# A nanobody against a DUF1851 protein, side chain by side chain

This site on a DUF1851 domain-containing protein from Gammaproteobacteria asks a binder to handle several kinds of chemistry at once. Acidic side chains sit on strands, polar ones on a helical stretch, and hydrophobic ones on glycine-rich loops. A nanobody has to cover the greasy parts without burying a charge or polar group that has no partner.

Target sequence: MKITWRELAIDISEESPDEILKEWRWLIPSGLSLRMVSALGDAFLENELGEIYWLDTGSAEISKIAASRAEFDTLRQTTNHADQWFSPMLVGDLLSSGKGLSHRECFSYKIPLTLGGSFSPENFKPTSVAVHFNTLGQIQKQVRDLPIGTKISSVKLGV

Starting nanobody (VHH): QVQLVESGGGLVQPGGSLRLSCAASMFLFRKYNMTWVRQAPGKGPEWIATIGVGVIILYADSTKGRFTISRDNAKNTLYLQMTSLKPEDTALYYCARGPGGIYDPGYYDYRGPGTQVTVSS

In silico complex, binder last:
């Protein structure tokens, strides 16, 4: 299956950026607006200077990845950065397995990576974009506060 | 195309310490559970420790309290700090990538060539 930007990015035109990001404010620097959501439920955010940030919802990390929108668009066309930010092979495997996305859905984790889930096709399910961001935002906030070596069986999460 | 390259092995006296490193490339290191496995001559592989993406770390009973697994996602590097080394720790030590969940530590799809650790007088 050929994978294009139609498969790697989600149409967010009907989404409220504030509702998508509300459970991530504990991690996101102020002044960022939502530019793009990947098929795996990551966000790409832009500040007033045009700098681009990648919110990795699986690992609960945010990083500046480009100095401008133009640079971001150039870098994401390269194999290395496309693989890093959008995981086209994983998305292709998911689509080939019959796990197609409906309108306003992304692939979300059955078990978050930070709670021991795998980065592999069997650990993903189609999920509403809003539900994905809100649930993982709450989970990852709670996981951040856990001691190193915490056993999963002792984790209680409020969502 | 996944590459894992271990280093830091060598000859050490009993009671000594070593720090092993594993340089990872050609995959998204920070998204995977990572594992150390060792294999002594004439024996099967023995799981030592697994570190997850978040806070979860698992240790085998045989190395508890003596070995510490850690990772540096910015450097794509996995570490094993070994202390209070014993002759029975002599083995080839492998870094491995776990494609499964963290509670399946014996399941890995790639490993490196290993680094030899020899503990003897």
């Amino acid at each position: 299956m050929k994978i294009t930007w139609r498969e790697l990015a989600i149409d967010i035109s009907e989404e409220s950026p504030d509702e998508i990001l509300k459970e991530w404010r504990w991690l996101i620097p102020s002044g960022l607006s939502l530019r793009m959501v990947s098929a795996l439920g990551d966000a790409f955010l832009e500040n007033e200077l045009g700098e681009i940030y990648w919110l990795d919802t699986g690992s609960a990390e945010i990083s500046k990845i480009a100095a401008s929108r133009a640079e971001f668009d150039t870098l994401r066309q390269t194999t290395n950065h496309a693989d890093q930010w959008f995981s086209p092979m994983l998305v292709g495997d998911l689509l080939s397995s019959g796990k197609g996305l409906s309108h306003r859905e992304c692939f979300s984790y059955k078990i978050p990576l930070t709670l021991g889930g795998s980065f592999s096709p069997e650990n993903f399910k189609p999920t509403s974009v809003a539900v994905h961001f809100n649930t993982l935002g709450q989970i990852q906030k709670q996981v951040r506060d856990l001691p190193i070596g915490t056993k999963i069986s002792s984790v209680k999460l409020g969502v | 195309q996944v590459q894992l390259v271990e280093s830091g092995g060598g000859l050490v006296q009993p009671g000594g310490s070593l720090r092993l490193s594993c340089a990872a490339s050609m995959f998204l290191f920070r998204k995977y559970n990572m594992t150390w496995v060792r294999q002594a001559p004439g024996k099967g592989p023995e799981w030592i420790a697994t570190i997850g993406v978040g806070v979860i770390i698992l240790y085998a009973d045989s190395t508890k309290g003596r070995f510490t697994i850690s990772r540096d996602n910015a450097k794509n590097t996995l570490y094993l700090q070994m202390t209070s080394l014993k002759p029975e720790d002599t083995a080839l030590y492998y870094c491995a990538r776990g494609p499964g969940g963290i509670y399946d530590p014996g399941y890995y799809d790639y490993r490196g060539p290993g680094t030899q650790v020899t503990v003897s007088s």

All structures and outcomes here come from a structure prediction model, and real binding may differ. Numbering is sequential along each chain, with no antibody scheme. Each trial edits the incumbent, meaning the best design so far, and is compared with it.

## The hydrophobic side chains of CDR1 and CDR2

Trial 1 makes the CDR2 edit Ile56Glu, and predicted binding is weaker. In the starting design, Ile56 rests against target Leu115 and Ile152. Putting a carboxylate beside those side chains plausibly carries a desolvation cost in this background, but the variant cannot be placed reliably, so its contacts are unknown.

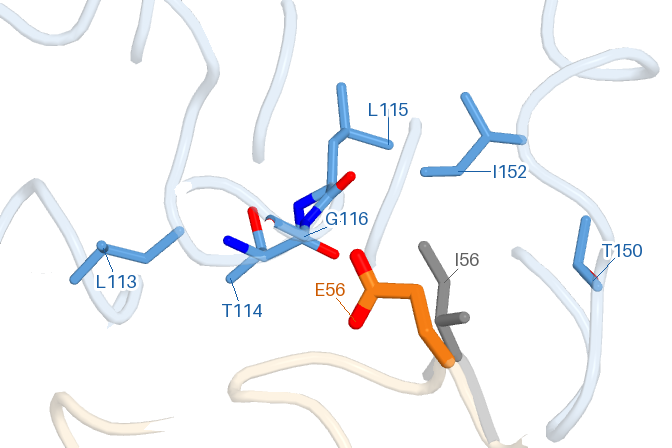
Ile56Glu laid onto the earlier design's pose, with the old side chain gray, the new one orange, and target residues including Leu115 and Ile152 blue. Dashes in these pictures mark polar contacts in a single prediction; a bond that most other predictions lack is treated as absent in the text.

Trial 2 combines CDR1 and CDR3 edits in Leu28Phe/Gly100Ile, which underperforms in silico. Binder Leu28 lies against target Gln84 and Phe119, while Gly100 only grazes target Ser118. Both edits add bulk, and Ile100 also restricts the backbone. With no trustworthy pose for the variant and two simultaneous edits, neither can be singled out.

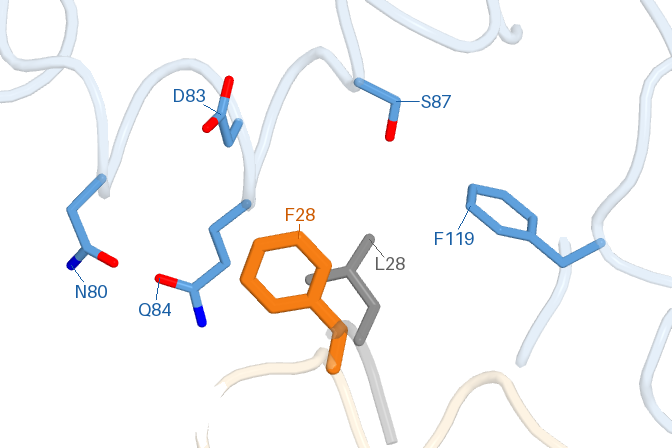
Leu28Phe, shown with target Asn80, Gln84 and Phe119.

In trial 3, Tyr32Trp/Val55Ile, predicted affinity decreases. Tyr32 in CDR1 leans on target Phe119. Val55 in CDR2 meets target Leu146 and Ile148, and its backbone hydrogen-bonds to that of target Gly149. Both replacements are larger versions of similar chemistry, so crowding is possible, though the model settles on no arrangement that could show where.

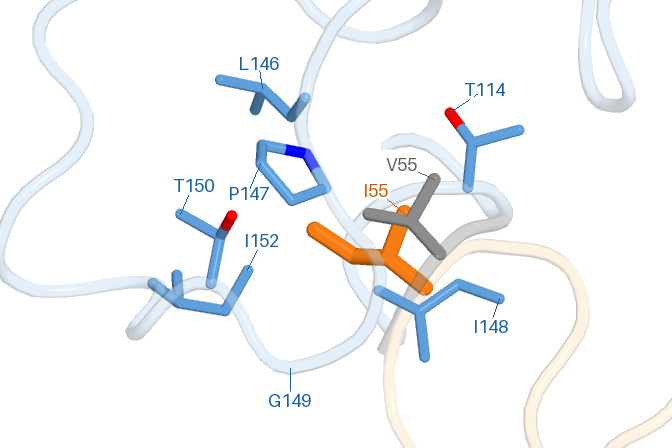
Val55Ile beside target Leu146, Ile148 and Gly149.

Trial 4 tests Ile57Leu in CDR2, and predicted affinity is lower. The binder's isoleucine contacts target Ile148. Leucine is the same size but branches farther from the backbone, which suggests that shape or backbone preference matters here. The variant's pose is too uncertain to check this, and the starting design remains the incumbent.

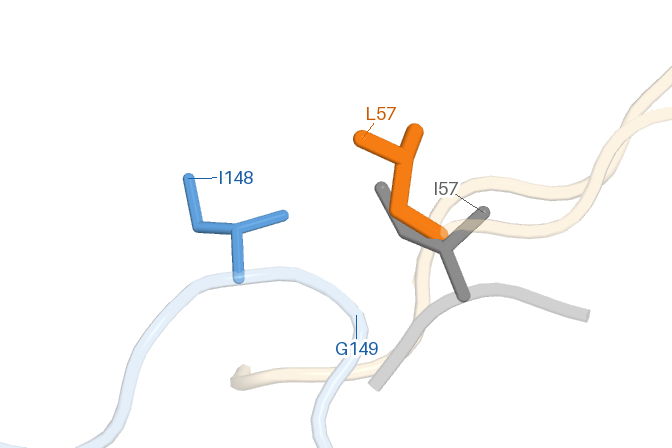
Ile57Leu next to target Ile148 and Gly149.

## CDR1 beside target Gln84 and Phe119

Trial 5, Tyr32Leu, leaves predicted binding about the same. The tyrosine ring sits against target Phe119, whereas leucine hardly reaches it. That aromatic contact therefore seems to contribute little in this background. The edit is not kept.

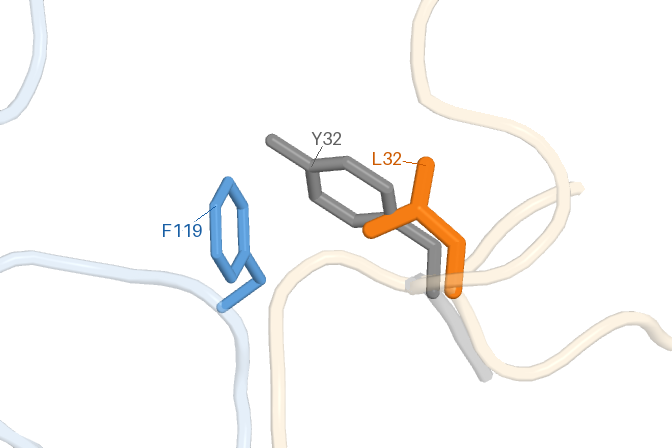
Tyr32Leu with target Phe119.

Trial 6 introduces Leu28Ala, and predicted binding is far stronger. Alanine keeps leucine's contact with target Gln84 and gives up the one with Phe119. Nearby, binder Met26 now settles against target Thr79 and Asn80 and makes a backbone hydrogen bond to Asn80, although binder Arg30 loses its salt bridge to target Asp56. A reasonable inference is that leucine props CDR1 away from the helix and that a methyl group lets the loop seat. This variant becomes the incumbent.

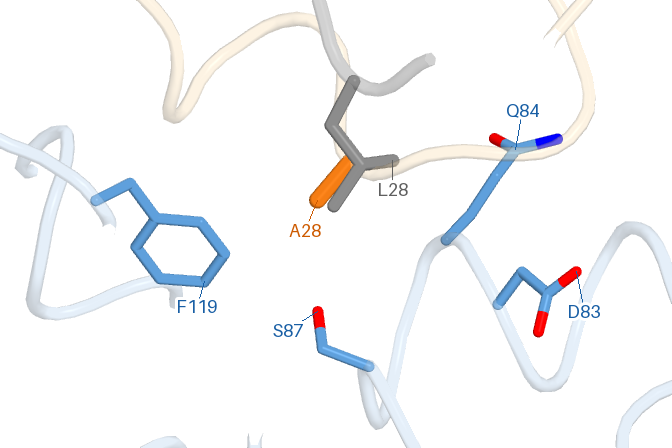
Leu28Ala among target Asp83, Gln84, Ser87 and Phe119.

## CDR2 along the target's loops

With Val53Asn in trial 7, predicted affinity decreases sharply. Valine touches target Ser59, Leu113 and Thr114, and asparagine keeps those neighbours while adding a hydrogen bond to Ser59. Binder Arg30 regains its salt bridge to target Asp56, and binder Tyr103 stops packing against target Ile152. The new hydrogen bond probably fails to repay the cost of stripping water from an amide beside target Leu113.

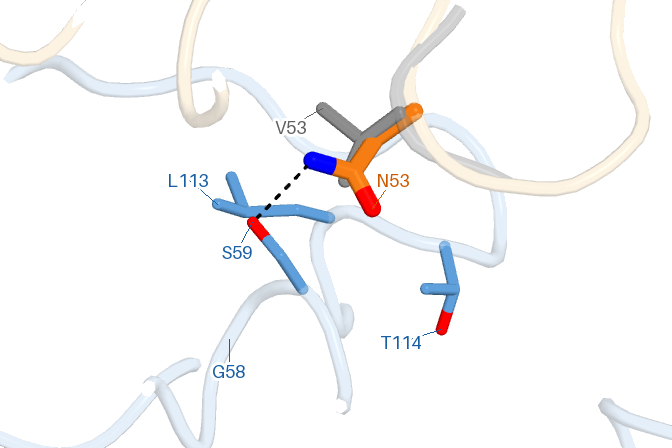
Val53Asn with target Ser59, Leu113 and Thr114.

Trial 8 applies Ile56Glu to the Ala28 incumbent, and predicted affinity increases. Here Ile56 contacts only target Ile152, without the Leu115 contact it has at the start. Glutamate lies along target Lys151 and Ile152 and hydrogen-bonds to the Ile152 backbone. The lysine's charge may help, though no salt bridge appears. Elsewhere, binder Val53 loses target Thr114, and binder Ile102 loses its packing and backbone hydrogen bond with target Gly116.

The backgrounds of trials 1 and 8 differ only at binder position 28, so a reseated CDR1 may change what CDR2 faces. Glu56 is carried forward.

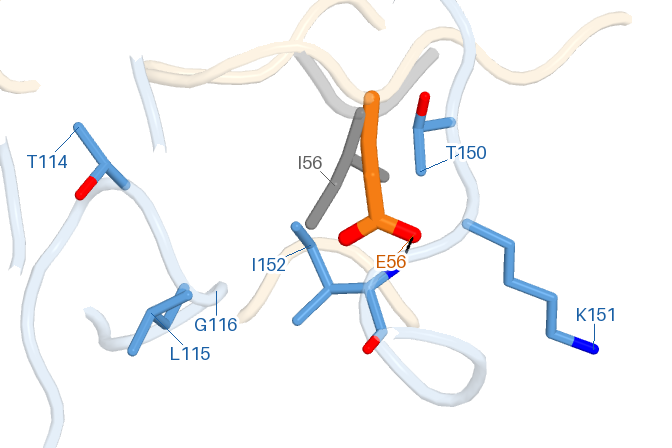
Ile56Glu near target Leu115, Lys151 and Ile152.

Trial 9 makes Ile57Thr, and predicted binding is far weaker. Isoleucine covers target Ile148, and the threonine variant yields no dependable complex. Threonine keeps the branch near the backbone but is shorter and more polar. Together with trial 4, this suggests that the position needs both isoleucine's shape and its hydrophobicity.

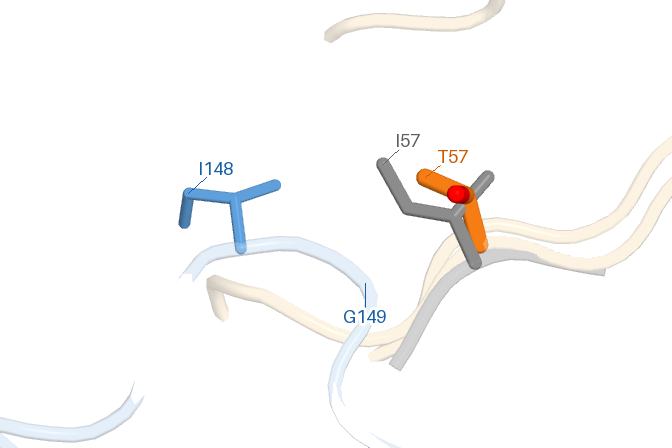
Ile57Thr laid onto the earlier design's pose, beside target Ile148 and Gly149.

## The CDR3 side of the interface

In trial 10, Gly98Val, predicted affinity is essentially unchanged. Neither glycine nor valine holds a steady contact with the target, so the extra hydrophobic surface apparently has nothing there to bury against. The incumbent keeps Gly98.

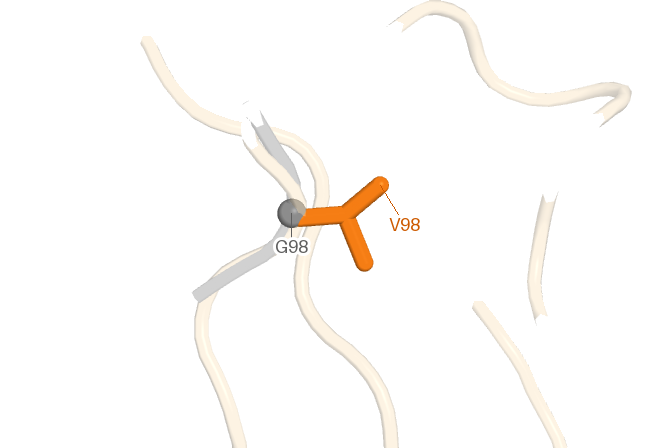
Gly98Val, with no target residue close enough to draw.

Trial 11 tests Tyr103Gln, which performs on a par with the incumbent in silico. At this stage the tyrosine merely brushes target Lys151, Ile152 and Ser153, and glutamine makes no lasting contact. Such a loosely engaged ring seems dispensable, but the incumbent stays as it is.

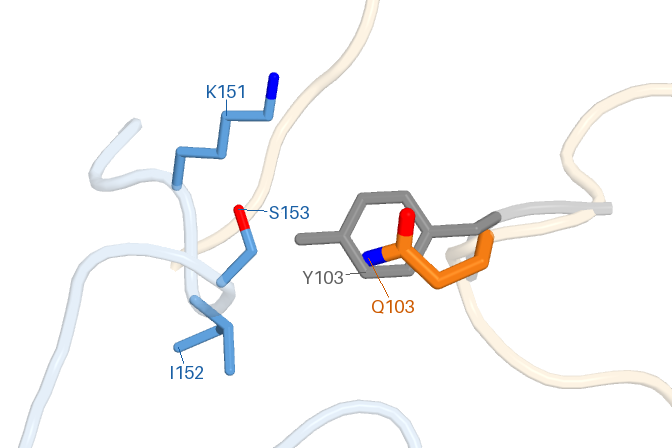
Tyr103Gln with target Lys151, Ile152 and Ser153.

Trial 12, Pro99Gly/Tyr103Gln, outperforms the incumbent in silico. Pro99 only skims target Ser118, Phe119 and Ser120, Tyr103 is similarly marginal, and neither replacement engages the target steadily. Binder Ile102, however, recovers its packing and backbone hydrogen bond with target Gly116, while binder Ile57 loses contact with target Ile148.

Since Tyr103Gln alone is neutral, the gain points to Pro99Gly, at least alongside Gln103. Replacing rigid proline with flexible glycine may let CDR3 bring Ile102 back into position. Both edits join the incumbent.

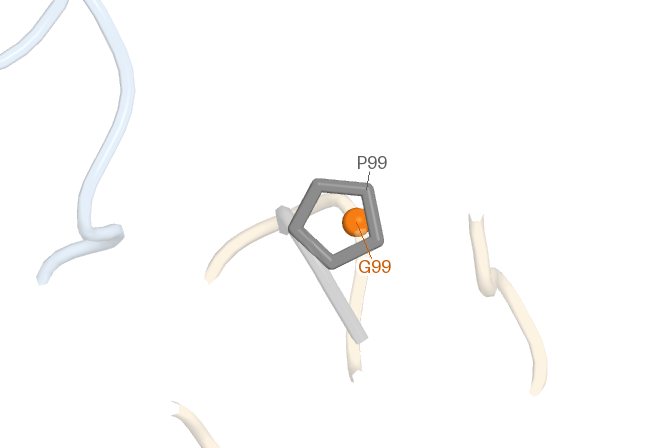
Pro99Gly, with no target residue near enough to be shown.

## CDR2 and the target's acidic patch

Trial 13 makes Glu56Leu in the binder, and predicted affinity is lower. Glutamate contacts target Lys151 and Ile152, whereas leucine contacts Leu115 and Ile152, as the starting isoleucine does. Binder Val55 also loses target Thr150. With Ala28 in place, a polar side chain lying toward the lysine appears to suit this loop better than an aliphatic one, and Glu56 stays.

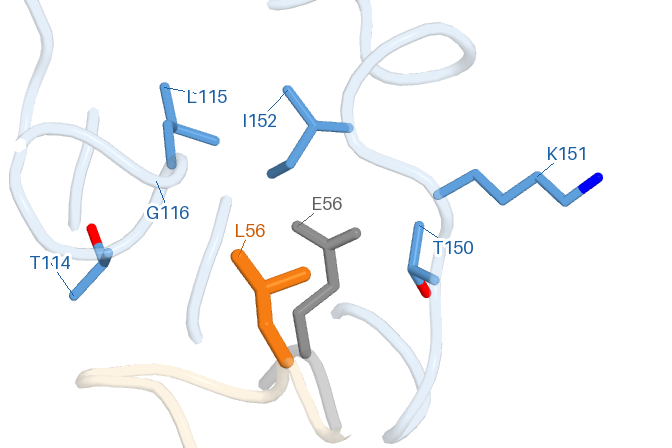
Glu56Leu beside target Leu115, Lys151 and Ile152.

For trial 14, Arg30Ser/Val55Trp, predicted binding is weaker. Arg30 in CDR1 stretches across target Trp54, Asp56 and Ser59, forms a salt bridge with Glu61 and hydrogen-bonds to Ser63. Serine offers only a hydrogen bond to target Asp56. Binder Val55 nestles among target Leu146, Pro147, Ile148 and Thr150, whereas tryptophan reaches only Ile148 and lacks the backbone hydrogen bond to Gly149.

Binder Glu56 also loses target Lys151 and Ile152, and framework Asn76 loses its hydrogen bond to target Gln84. Either the missing charge or the oversized ring could explain the result, and this trial cannot separate them.

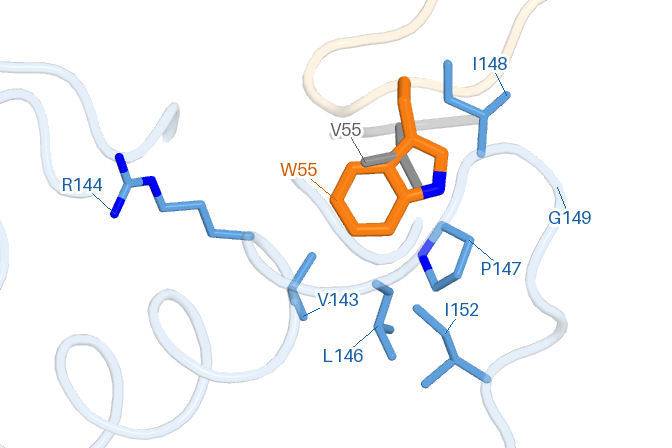
Val55Trp with target Leu146, Pro147, Ile148 and Gly149.

Trial 15 introduces Val53Tyr, and predicted affinity is much lower. Tyrosine keeps valine's contacts with target Ser59 and Leu113 and adds Thr114. Binder Arg30 leaves target Ser59, gaining a salt bridge to Asp56 and packing against Glu61. Meanwhile, binder Val55 loses target Thr150, and binder Glu56 loses target Lys151. The large ring may win local contact by levering the rest of CDR2 out of place.

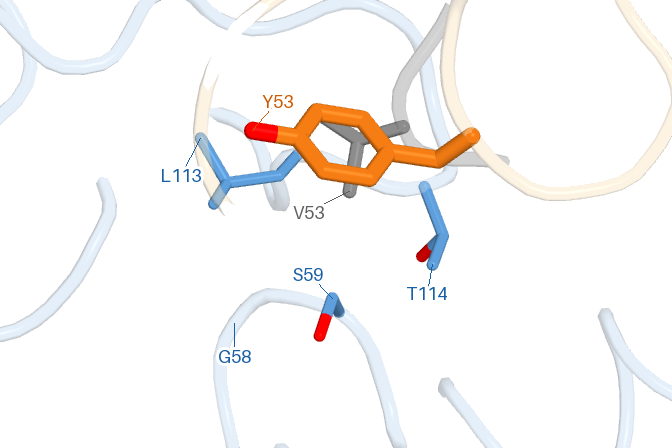
Val53Tyr among target Gly58, Ser59, Leu113 and Thr114.

Trial 16 puts Val53Asn into the current incumbent, where it underperforms in silico. Asparagine retains target Ser59 and Leu113 and again hydrogen-bonds to the serine. Packing is lost between binder Arg30 and target Ser59, binder Lys31 and target Asp56, and framework Asn73 and target Glu61. As in trial 7, an amide seems a poor match for this partly hydrophobic spot, so Val53 stays.

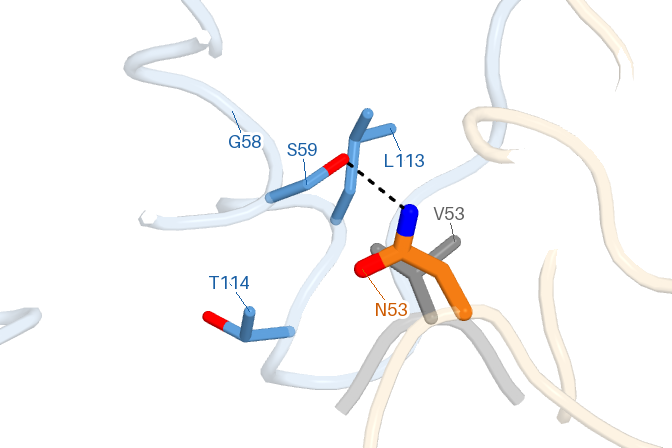
Val53Asn next to target Gly58, Ser59, Leu113 and Thr114.

## The whole interface

The best design is the one from trial 12. It carries Leu28Ala/Ile56Glu/Pro99Gly/Tyr103Gln, has a confidently modelled interface, and is predicted to bind far more strongly than the start.

Final nanobody: QVQLVESGGGLVQPGGSLRLSCAASMFAFRKYNMTWVRQAPGKGPEWIATIGVGVEILYADSTKGRFTISRDNAKNTLYLQMTSLKPEDTALYYCARGGGGIQDPGYYDYRGPGTQVTVSS

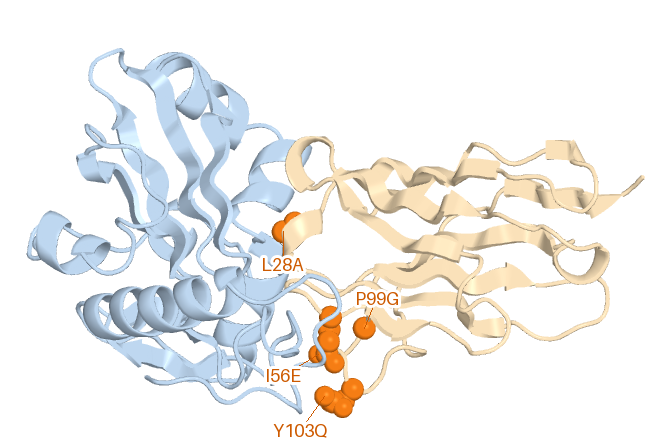
The final complex, with the target pale blue, the binder pale orange, and side chains that differ from the start as orange spheres.

In CDR1, the predictions favor a small side chain at position 28, which appears to let Met26 reach the target helix. The favored design meets the acidic patch with long, basic side chains: Arg30 pairs with target Glu61, and Lys31 with target Asp42 and Asp56, although neither is edited alone. Framework Asn73 and Asn76 add hydrogen bonds to target Glu61 and Gln84.

In CDR2, they favor compact, beta-branched hydrophobes: Val53 against target Leu113, Val55 with its backbone paired to target Gly149, and Ile57. The evidence for Val55 comes only from paired edits, and that for Ile57 from designs in which it still touches target Ile148. Binder position 56 prefers glutamate, but only once Ala28 is present. In CDR3, they favor glycine at 99, with Ile102 held against target Gly116, while positions 98 and 103 tolerate the substitutions tried.

The predictions argue against leucine at binder position 28, an amide or large ring at 53, and leucine or threonine at 57. They also caution against chasing an extra hydrogen bond or hydrophobic contact that unseats the neighbouring residues.